# Shaping a nanobody against a Gordonia DUF4333 protein

The target is a DUF4333 domain-containing protein from Gordonia, and the sequence used here may represent just one domain. The site combines part of a helix, several strands and their neighbouring loops. Our binder is a nanobody, with three variable loops called CDR1, CDR2 and CDR3.

Target sequence: MRARIAGGIAAAAVVFAGLTGCSVEASVGGKSVSKSELETKAKAALQPQVNVTFDEFRCQGGLELKTGKTQQCAIQFNNQWQIVNVTATDDDGKFNVKTVPGIVPQPEWAK

Starting nanobody: DVQLQASGGGSVQAGGSLRLSCVASQNIFDFFLMGWYRQVPGSQRERVALIFDLGTYYAGSVEGRFTISRDNAKNSIYLQMNNLKPEDSAVYYCRAFDGRDYWGQGTQVTVSS

This is the structural model for those sequences.
Amino acid sequence: MRARIAGGIAAAAVVFAGLTGCSVEASVGGKSVSKSELETKAKAALQPQVNVTFDEFRCQGGLELKTGKTQQCAIQFNNQWQIVNVTATDDDGKFNVKTVPGIVPQPEWAK
Amino acid sequence: DVQLQASGGGSVQAGGSLRLSCVASQNIFDFFLMGWYRQVPGSQRERVALIFDLGTYYAGSVEGRFTISRDNAKNSIYLQMNNLKPEDSAVYYCRAFDGRDYWGQGTQVTVSS
């Protein structure tokens, strides 16, 4: 589905960027997580819920575990990429994994 | 509140076809995935087919015979079931997932030999 990218994503990004897509919760310990640990933990939170094995789960970096901090990640399946935003939801190590509807080109940081 | 209405079940002879439909009360573009599951009495509900932006998934027992599709303009997904076998008899349930699970009421499919 590409209609949202052409018109809806622009409007949704302005108004409803946080209202679309899939949102799941996960938890880790500590004050921050590295890039690789975030990739592992976010993938583990999302993959069982959707019952599919992703080909890739890449993040741009790690995440500070303080409410409101975010990190951009992406999943790959069937040679297609989709953005996944990760947001710390408390100061105790909980975070939310939220997909962004639509297919995107492979992110530069995932090459 | 998301509501899913499944329909299209019925009785057919082995080798026959059926097309299931599931209509959502909300825009289905906002779900990460939708799909079909089935259940026979005394068993756990099993995954049949999933559809999401990145593609589709099929259980091995139905691959090549069933096709899932979606029509965002009609807020609907479909399951085209061809070459049906008695083992396909079950109640079929529509699922949507956005971090929470939503399930339809189910539609009975009965395949006789």

Residues are numbered sequentially along each chain, not by an antibody scheme. All structures and outcomes here are computed rather than measured, so real binding may differ.

In the starting model, binder F32, L33, F52 and L54 cover a hydrophobic patch that includes target V50, V52, I75 and F77. Binder D53 and R95 add hydrogen bonds to the target's backbone. Each variant is made from the best design so far and compared with it.

## The loops around the target helix

What does L33I do in CDR1?

Prediction: The modelled interaction is essentially unchanged, and L33 stays. Both leucine and isoleucine rest against target V50, which suggests that this contact tolerates a change in branching.

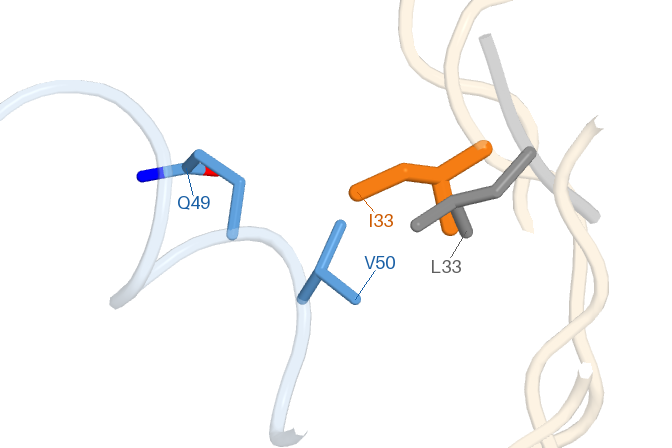
L33I beside target Q49 and V50, with the old side chain gray, the new one orange and target residues blue. Here and below, any dashes link polar atoms that lie close in one sampled model; a bond that most other predictions lack is treated as absent in the text.

How do F29L in CDR1 and F52L in CDR2 fare together?

Prediction: The variant comes out far behind and is dropped. Binder F29 had lain against target P101, and F52 against target V52 and F77. With two leucines, the nanobody cannot be placed reliably. Either ring may supply contact surface that leucine lacks.

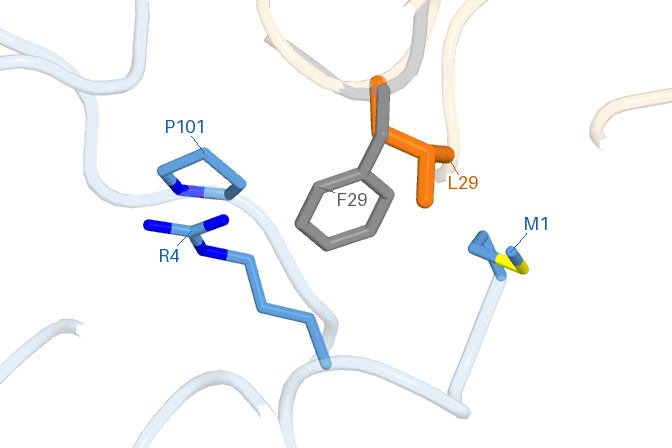
F29L overlaid on the earlier pose, near target M1, R4 and P101.

What about F29W with L33F, both in CDR1?

Prediction: The modelled interface improves, and both substitutions carry forward. W29 keeps the contact with target P101, while F33 reaches target Q49 as well as V50. The nanobody shifts, so that its F32 meets target L46, its L50 meets target V50, and its D53 hydrogen bonds to target Q82. Larger side chains may encourage a closer fit, though neither can be credited alone.

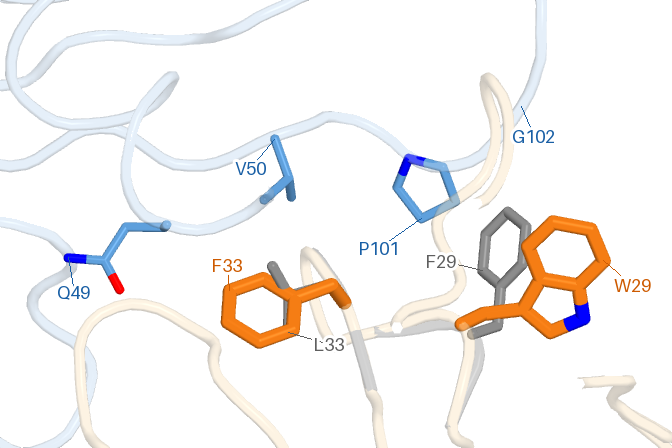
L33F and F29W with target Q49, V50, P101 and G102, the old binder overlaid on the new pose.

Does F97L in CDR3 make a difference?

Prediction: It comes out about level, so F97 stays. Leucine touches target Q49 as phenylalanine did. Binder F32 gains a contact with that glutamine, while binder R95 loses its hydrogen bond to it. A ring seems optional at position 97.

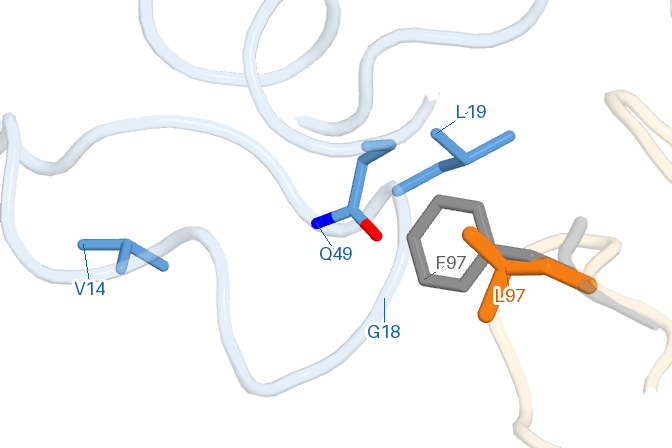
F97L among target V14, G18, L19 and Q49.

## The hydrophobic patch and its rim

What follows from D53M in CDR2 and G99I in CDR3?

Prediction: The modelled interaction gets much weaker, and neither is kept. D53 had hydrogen bonded to target Q82 and the backbone of target G102, while G99 only grazed target V14. No dependable arrangement emerges for the variant. Methionine is a poor substitute for those polar bonds, and replacing glycine may also restrict the loop.

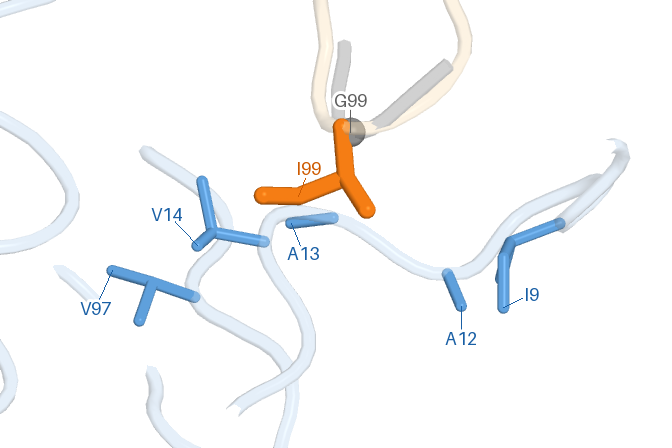
G99I overlaid on the earlier pose, near target A13, V14 and V97.

How does the design respond to F32Y and F33S in CDR1?

Prediction: The modelled interface deteriorates sharply, so the pair is discarded. F32 had nestled among target L46, V50, I75 and T99, with F33 against target Q49 and V50. The nanobody's position is now uncertain. Both substitutions bring a hydroxyl to a largely nonpolar surface, where burying it could be costly.

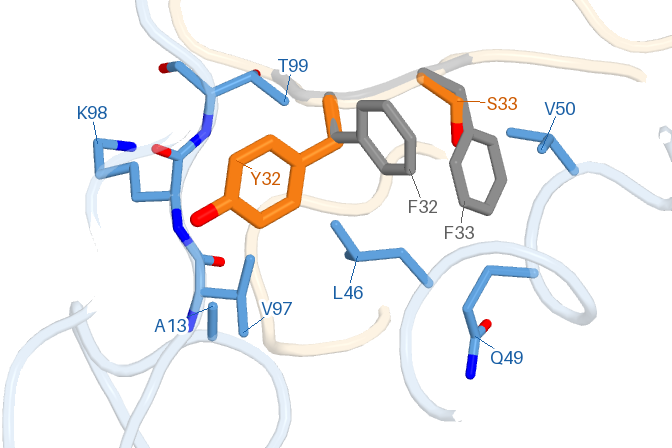
F32Y and F33S overlaid on the earlier pose, near target L46, Q49, V50 and T99.

And if F32Y is paired with D101I in CDR3?

Prediction: This variant also falls far behind and is dropped. Again there is no reliable placement. Binder D101 had no lasting target contact, so suspicion falls on tyrosine in the hydrophobic surroundings of position 32, although an effect on CDR3 shape remains possible.

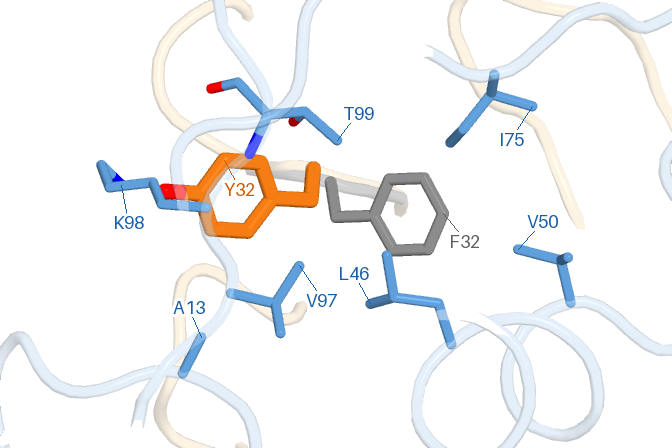
F32Y overlaid on the earlier pose, among target L46, V50, I75 and T99.

What happens with L54F in CDR2 and G99L in CDR3?

Prediction: A much weaker modelled interaction rules out the pair. L54 had fitted against target I75, F77, Q80 and Q82, its backbone hydrogen bonding to target N78, while G99 brushed target V14. The variant's contacts are too uncertain to read. Phenylalanine may be too bulky for its niche, or CDR3 may need glycine's flexibility.

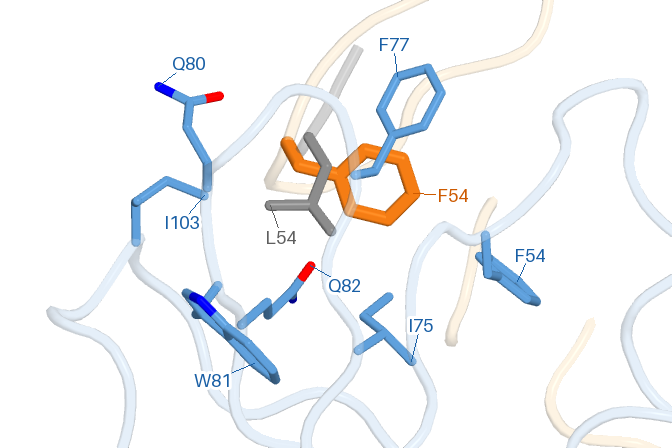
L54F among target I75, F77, Q80 and Q82.

Where do F33R in CDR1 and T56I in CDR2 lead?

Prediction: The design ends up far behind, and neither carries forward. F33 had covered target Q49 and V50, whereas T56 only skimmed target V52. No convincing complex forms in the model. A charge beside the target's V50 is a plausible cause, but T56I may contribute.

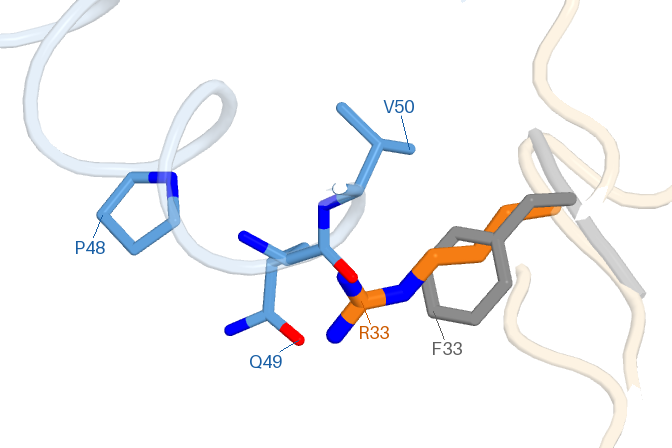
F33R overlaid on the earlier pose, beside target P48, Q49 and V50.

What if L54F comes with R95I in CDR3?

Prediction: The modelled interface deteriorates badly, and both are set aside. The nanobody has no trustworthy placement. Isoleucine cannot reproduce the hydrogen bond from R95 to target Q49, and a second setback involving L54F fits the idea of crowding near target I75 and F77 without proving it.

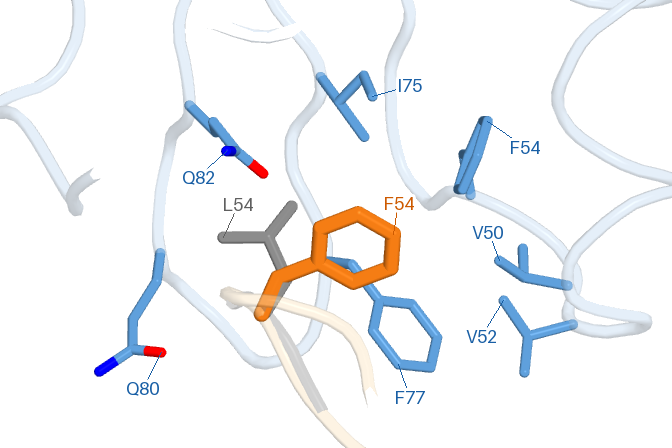
L54F overlaid on the earlier pose, near target V52, I75, F77 and Q82.

## The CDR1 and CDR3 side

How do W29I in CDR1 and R95T in CDR3 perform?

Prediction: The modelled interaction gets far weaker, so the pair is dropped. The nanobody shifts. I29 still touches target P101, but T95 has no steady contact to replace arginine's bond to target Q49. Aromatic rings often stack well on proline, so losing tryptophan could matter even though the contact survives.

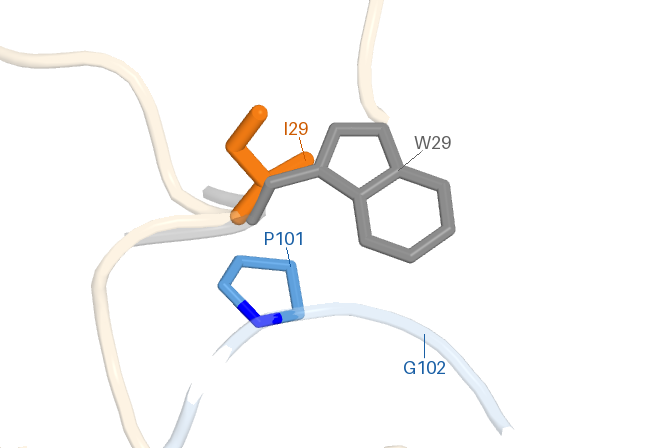
W29I beside target P101 and G102.

What is the effect of D30E in CDR1 with D98N in CDR3?

Prediction: The variant comes out behind and is not kept. Position 30 loses a faint contact with target K98, position 98 gains an equally faint one with target V97, and the nanobody moves. These marginal contacts do not explain the result.

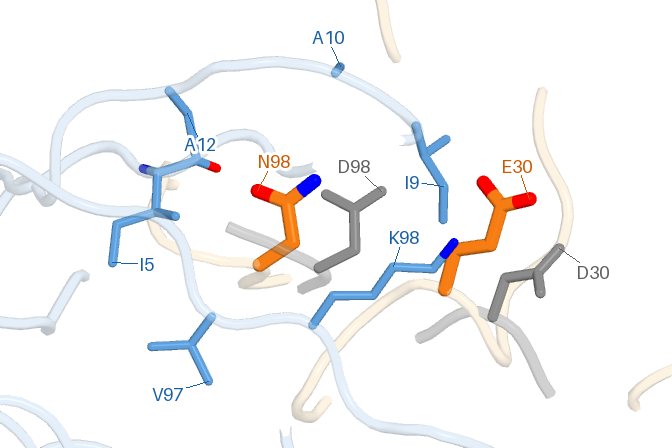
D98N and D30E near target I9, A12, V97 and K98.

How about F33L in CDR1 with R100G in CDR3?

Prediction: The modelled interaction gets weaker, leaving the best design so far unchanged. L33 touches target Q49 but gives up target V50, and position 100 has no steady contact either way. Binder F32 gains target F54, while binder L54 loses its bond to target N78 and binder Y57 stops leaning on target V52. The cost may lie in this loosening of CDR2.

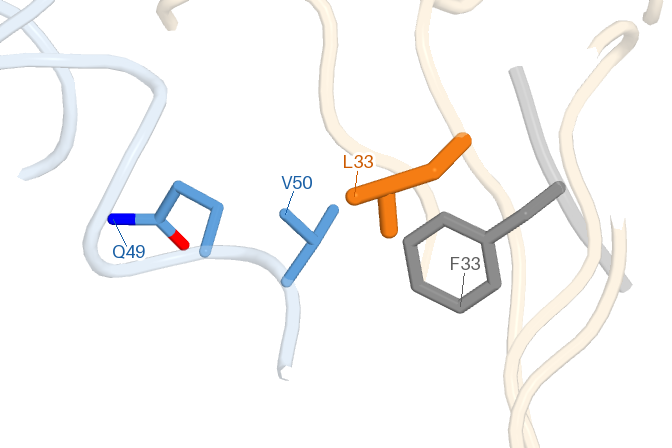
F33L beside target Q49 and V50.

## CDR2 and the end of the target helix

What does F33L do alongside Y57F in CDR2?

Prediction: The modelled interface deteriorates, and neither is retained. This time L33 keeps target V50 and loses target Q49. Y57 had hydrogen bonded to target N51 and lain against both it and target V52, but F57 makes no lasting contact. As the nanobody shifts, its R95 bonds to the backbone of target Q49, while its W29, F32 and L54 lose target P101, L46 and N78, respectively. These scattered losses may add up.

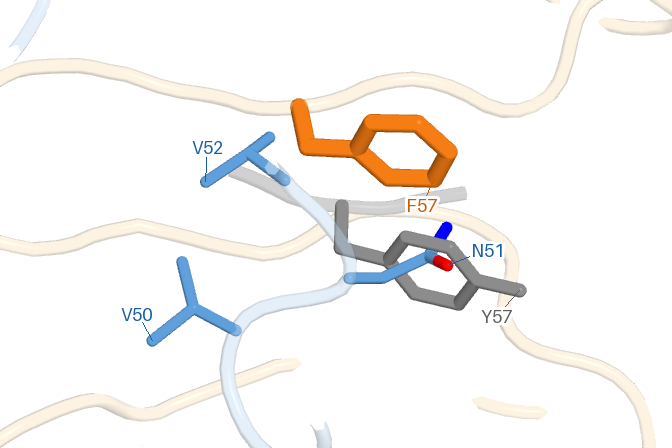
Y57F beside target V50, N51 and V52.

And Y57S on its own?

Prediction: The modelled interaction gets much stronger, and S57 joins the best design so far. In place of tyrosine's contacts with target N51 and V52, serine hydrogen bonds to the backbone of target V50. A short side chain with a hydroxyl may fit the end of this helix better. The gain comes despite losing hydrogen bonds from binder R47, in the framework, to target N51 and from binder R95 to target Q49, so neither bond appears essential.

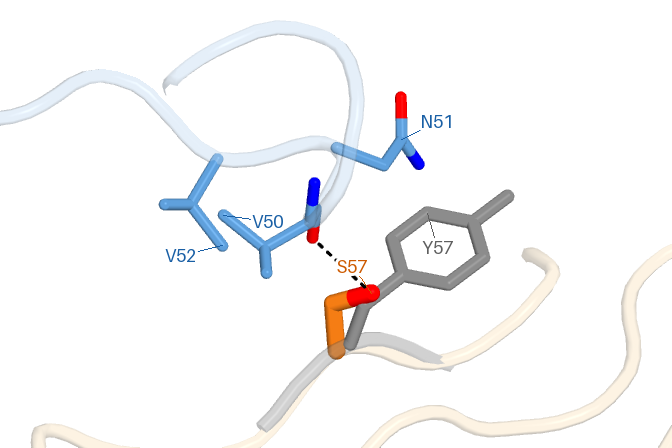
Y57S with target V50, N51 and V52, the old binder overlaid on the new pose.

What comes of F52W and T56I, both in CDR2?

Prediction: The pair finishes behind and is dropped. Like F52, W52 touches target V50 and F77, but it trades target V52 for target F54 and I75. Position 56 also loses its light touch on target V52. Leaving that valine may cost more than the larger ring gains.

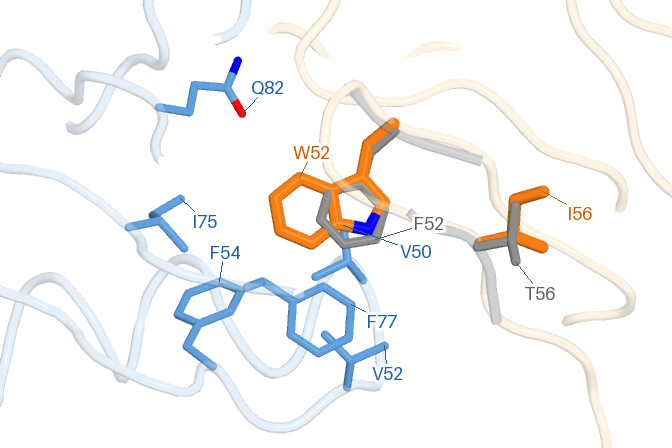
F52W and T56I among target V50, V52, F54, I75 and F77.

How do L50F in CDR2 and D98G in CDR3 turn out?

Prediction: The modelled interface deteriorates severely, so neither stays. Binder L50 had rested on target V50, and D98 had only glancing contact with target F16. The variant cannot be positioned with confidence. A ring might crowd the helix, or glycine might make CDR3 too mobile.

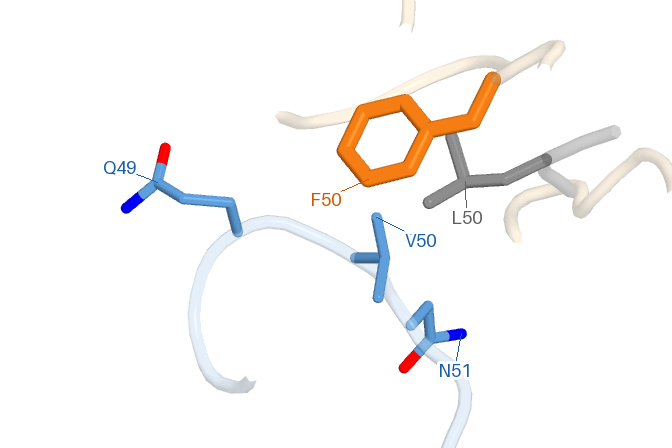
L50F beside target Q49, V50 and N51.

What happens when F33V in CDR1 accompanies R100G in CDR3?

Prediction: The variant comes out ahead, and both substitutions carry forward. V33 preserves the contacts with target Q49 and V50, binder R95 regains its hydrogen bond to target Q49, and position 100 still makes no steady contact. Position 33 apparently needs no ring. R100G fell behind when paired with F33L, but that design also had Y57, so the difference cannot be assigned to valine alone.

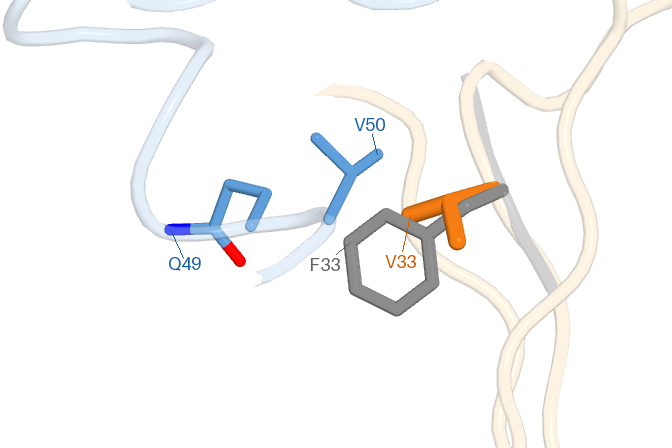
F33V with target Q49 and V50, the old binder overlaid on the new pose.

What do F52I and L54G do in CDR2?

Prediction: The modelled interaction gets far weaker, and the pair is discarded. F52 had covered target V50, V52 and F77, and L54 had met target I75, F77, Q80 and Q82. The model now finds no reliable arrangement, probably because so much hydrophobic surface is gone.

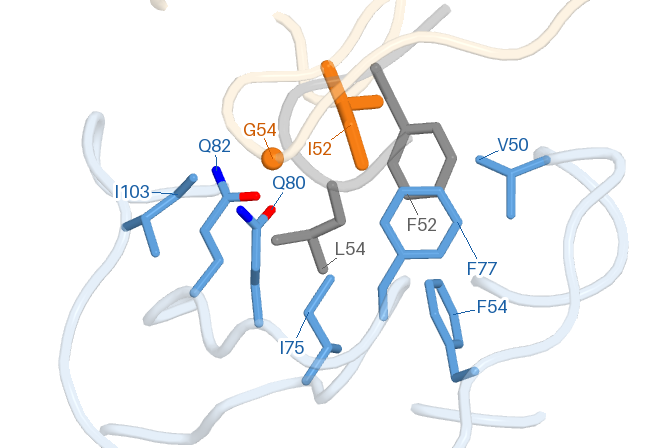
L54G and F52I among target V50, I75, F77, Q80 and Q82.

## The interface as a whole

The best design overall carries F29W, L33V, Y57S and R100G. It comes out far ahead of the starting nanobody in the prediction, with a confidently modelled interface.

Final nanobody: DVQLQASGGGSVQAGGSLRLSCVASQNIWDFFVMGWYRQVPGSQRERVALIFDLGTSYAGSVEGRFTISRDNAKNSIYLQMNNLKPEDSAVYYCRAFDGGDYWGQGTQVTVSS

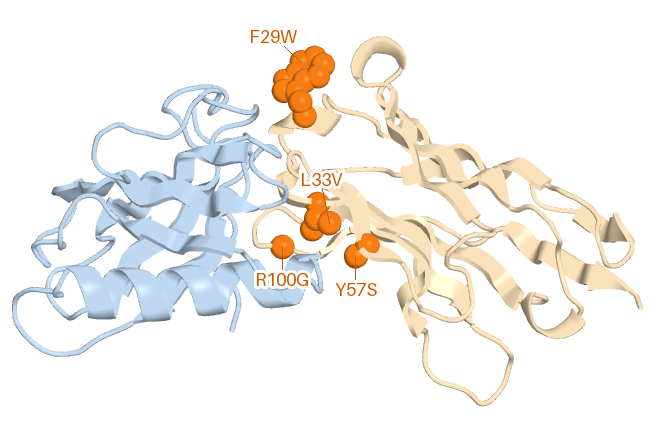
The final complex, with the target pale blue, the binder pale orange and side chains that differ from the start shown as orange spheres.

The predictions favor a closely fitted hydrophobic centre. Binder F32 sits against target C22, L46, Q49, V50 and T99, while binder F52 and L54 cover the surface around target V52, I75 and F77. Binder L50 and a nonpolar residue at position 33, valine in the best design, both meet target V50.

Around that centre, they favor short polar side chains. Binder S57 bonds to the backbone of target V50, and Y57S is the only improvement traceable to one substitution. Binder D53 bonds to target Q82 and G102. In CDR3, R95 and D98 bond to target Q49 and S23, respectively, and position 97 accepts phenylalanine or leucine. The leading designs all keep an aromatic residue at binder position 29, though W29 has no steady contact in the final model.

On the binder, the predictions argue against tyrosine at 32, serine or arginine at 33, extra bulk at 50, resizing F52 or L54, and large nonpolar replacements for D53 or G99. Replacing R95 also fares poorly. All these warnings come from paired substitutions, so each is provisional. Overall, the models favor preserving the hydrophobic fit and refining the polar contacts at its edge.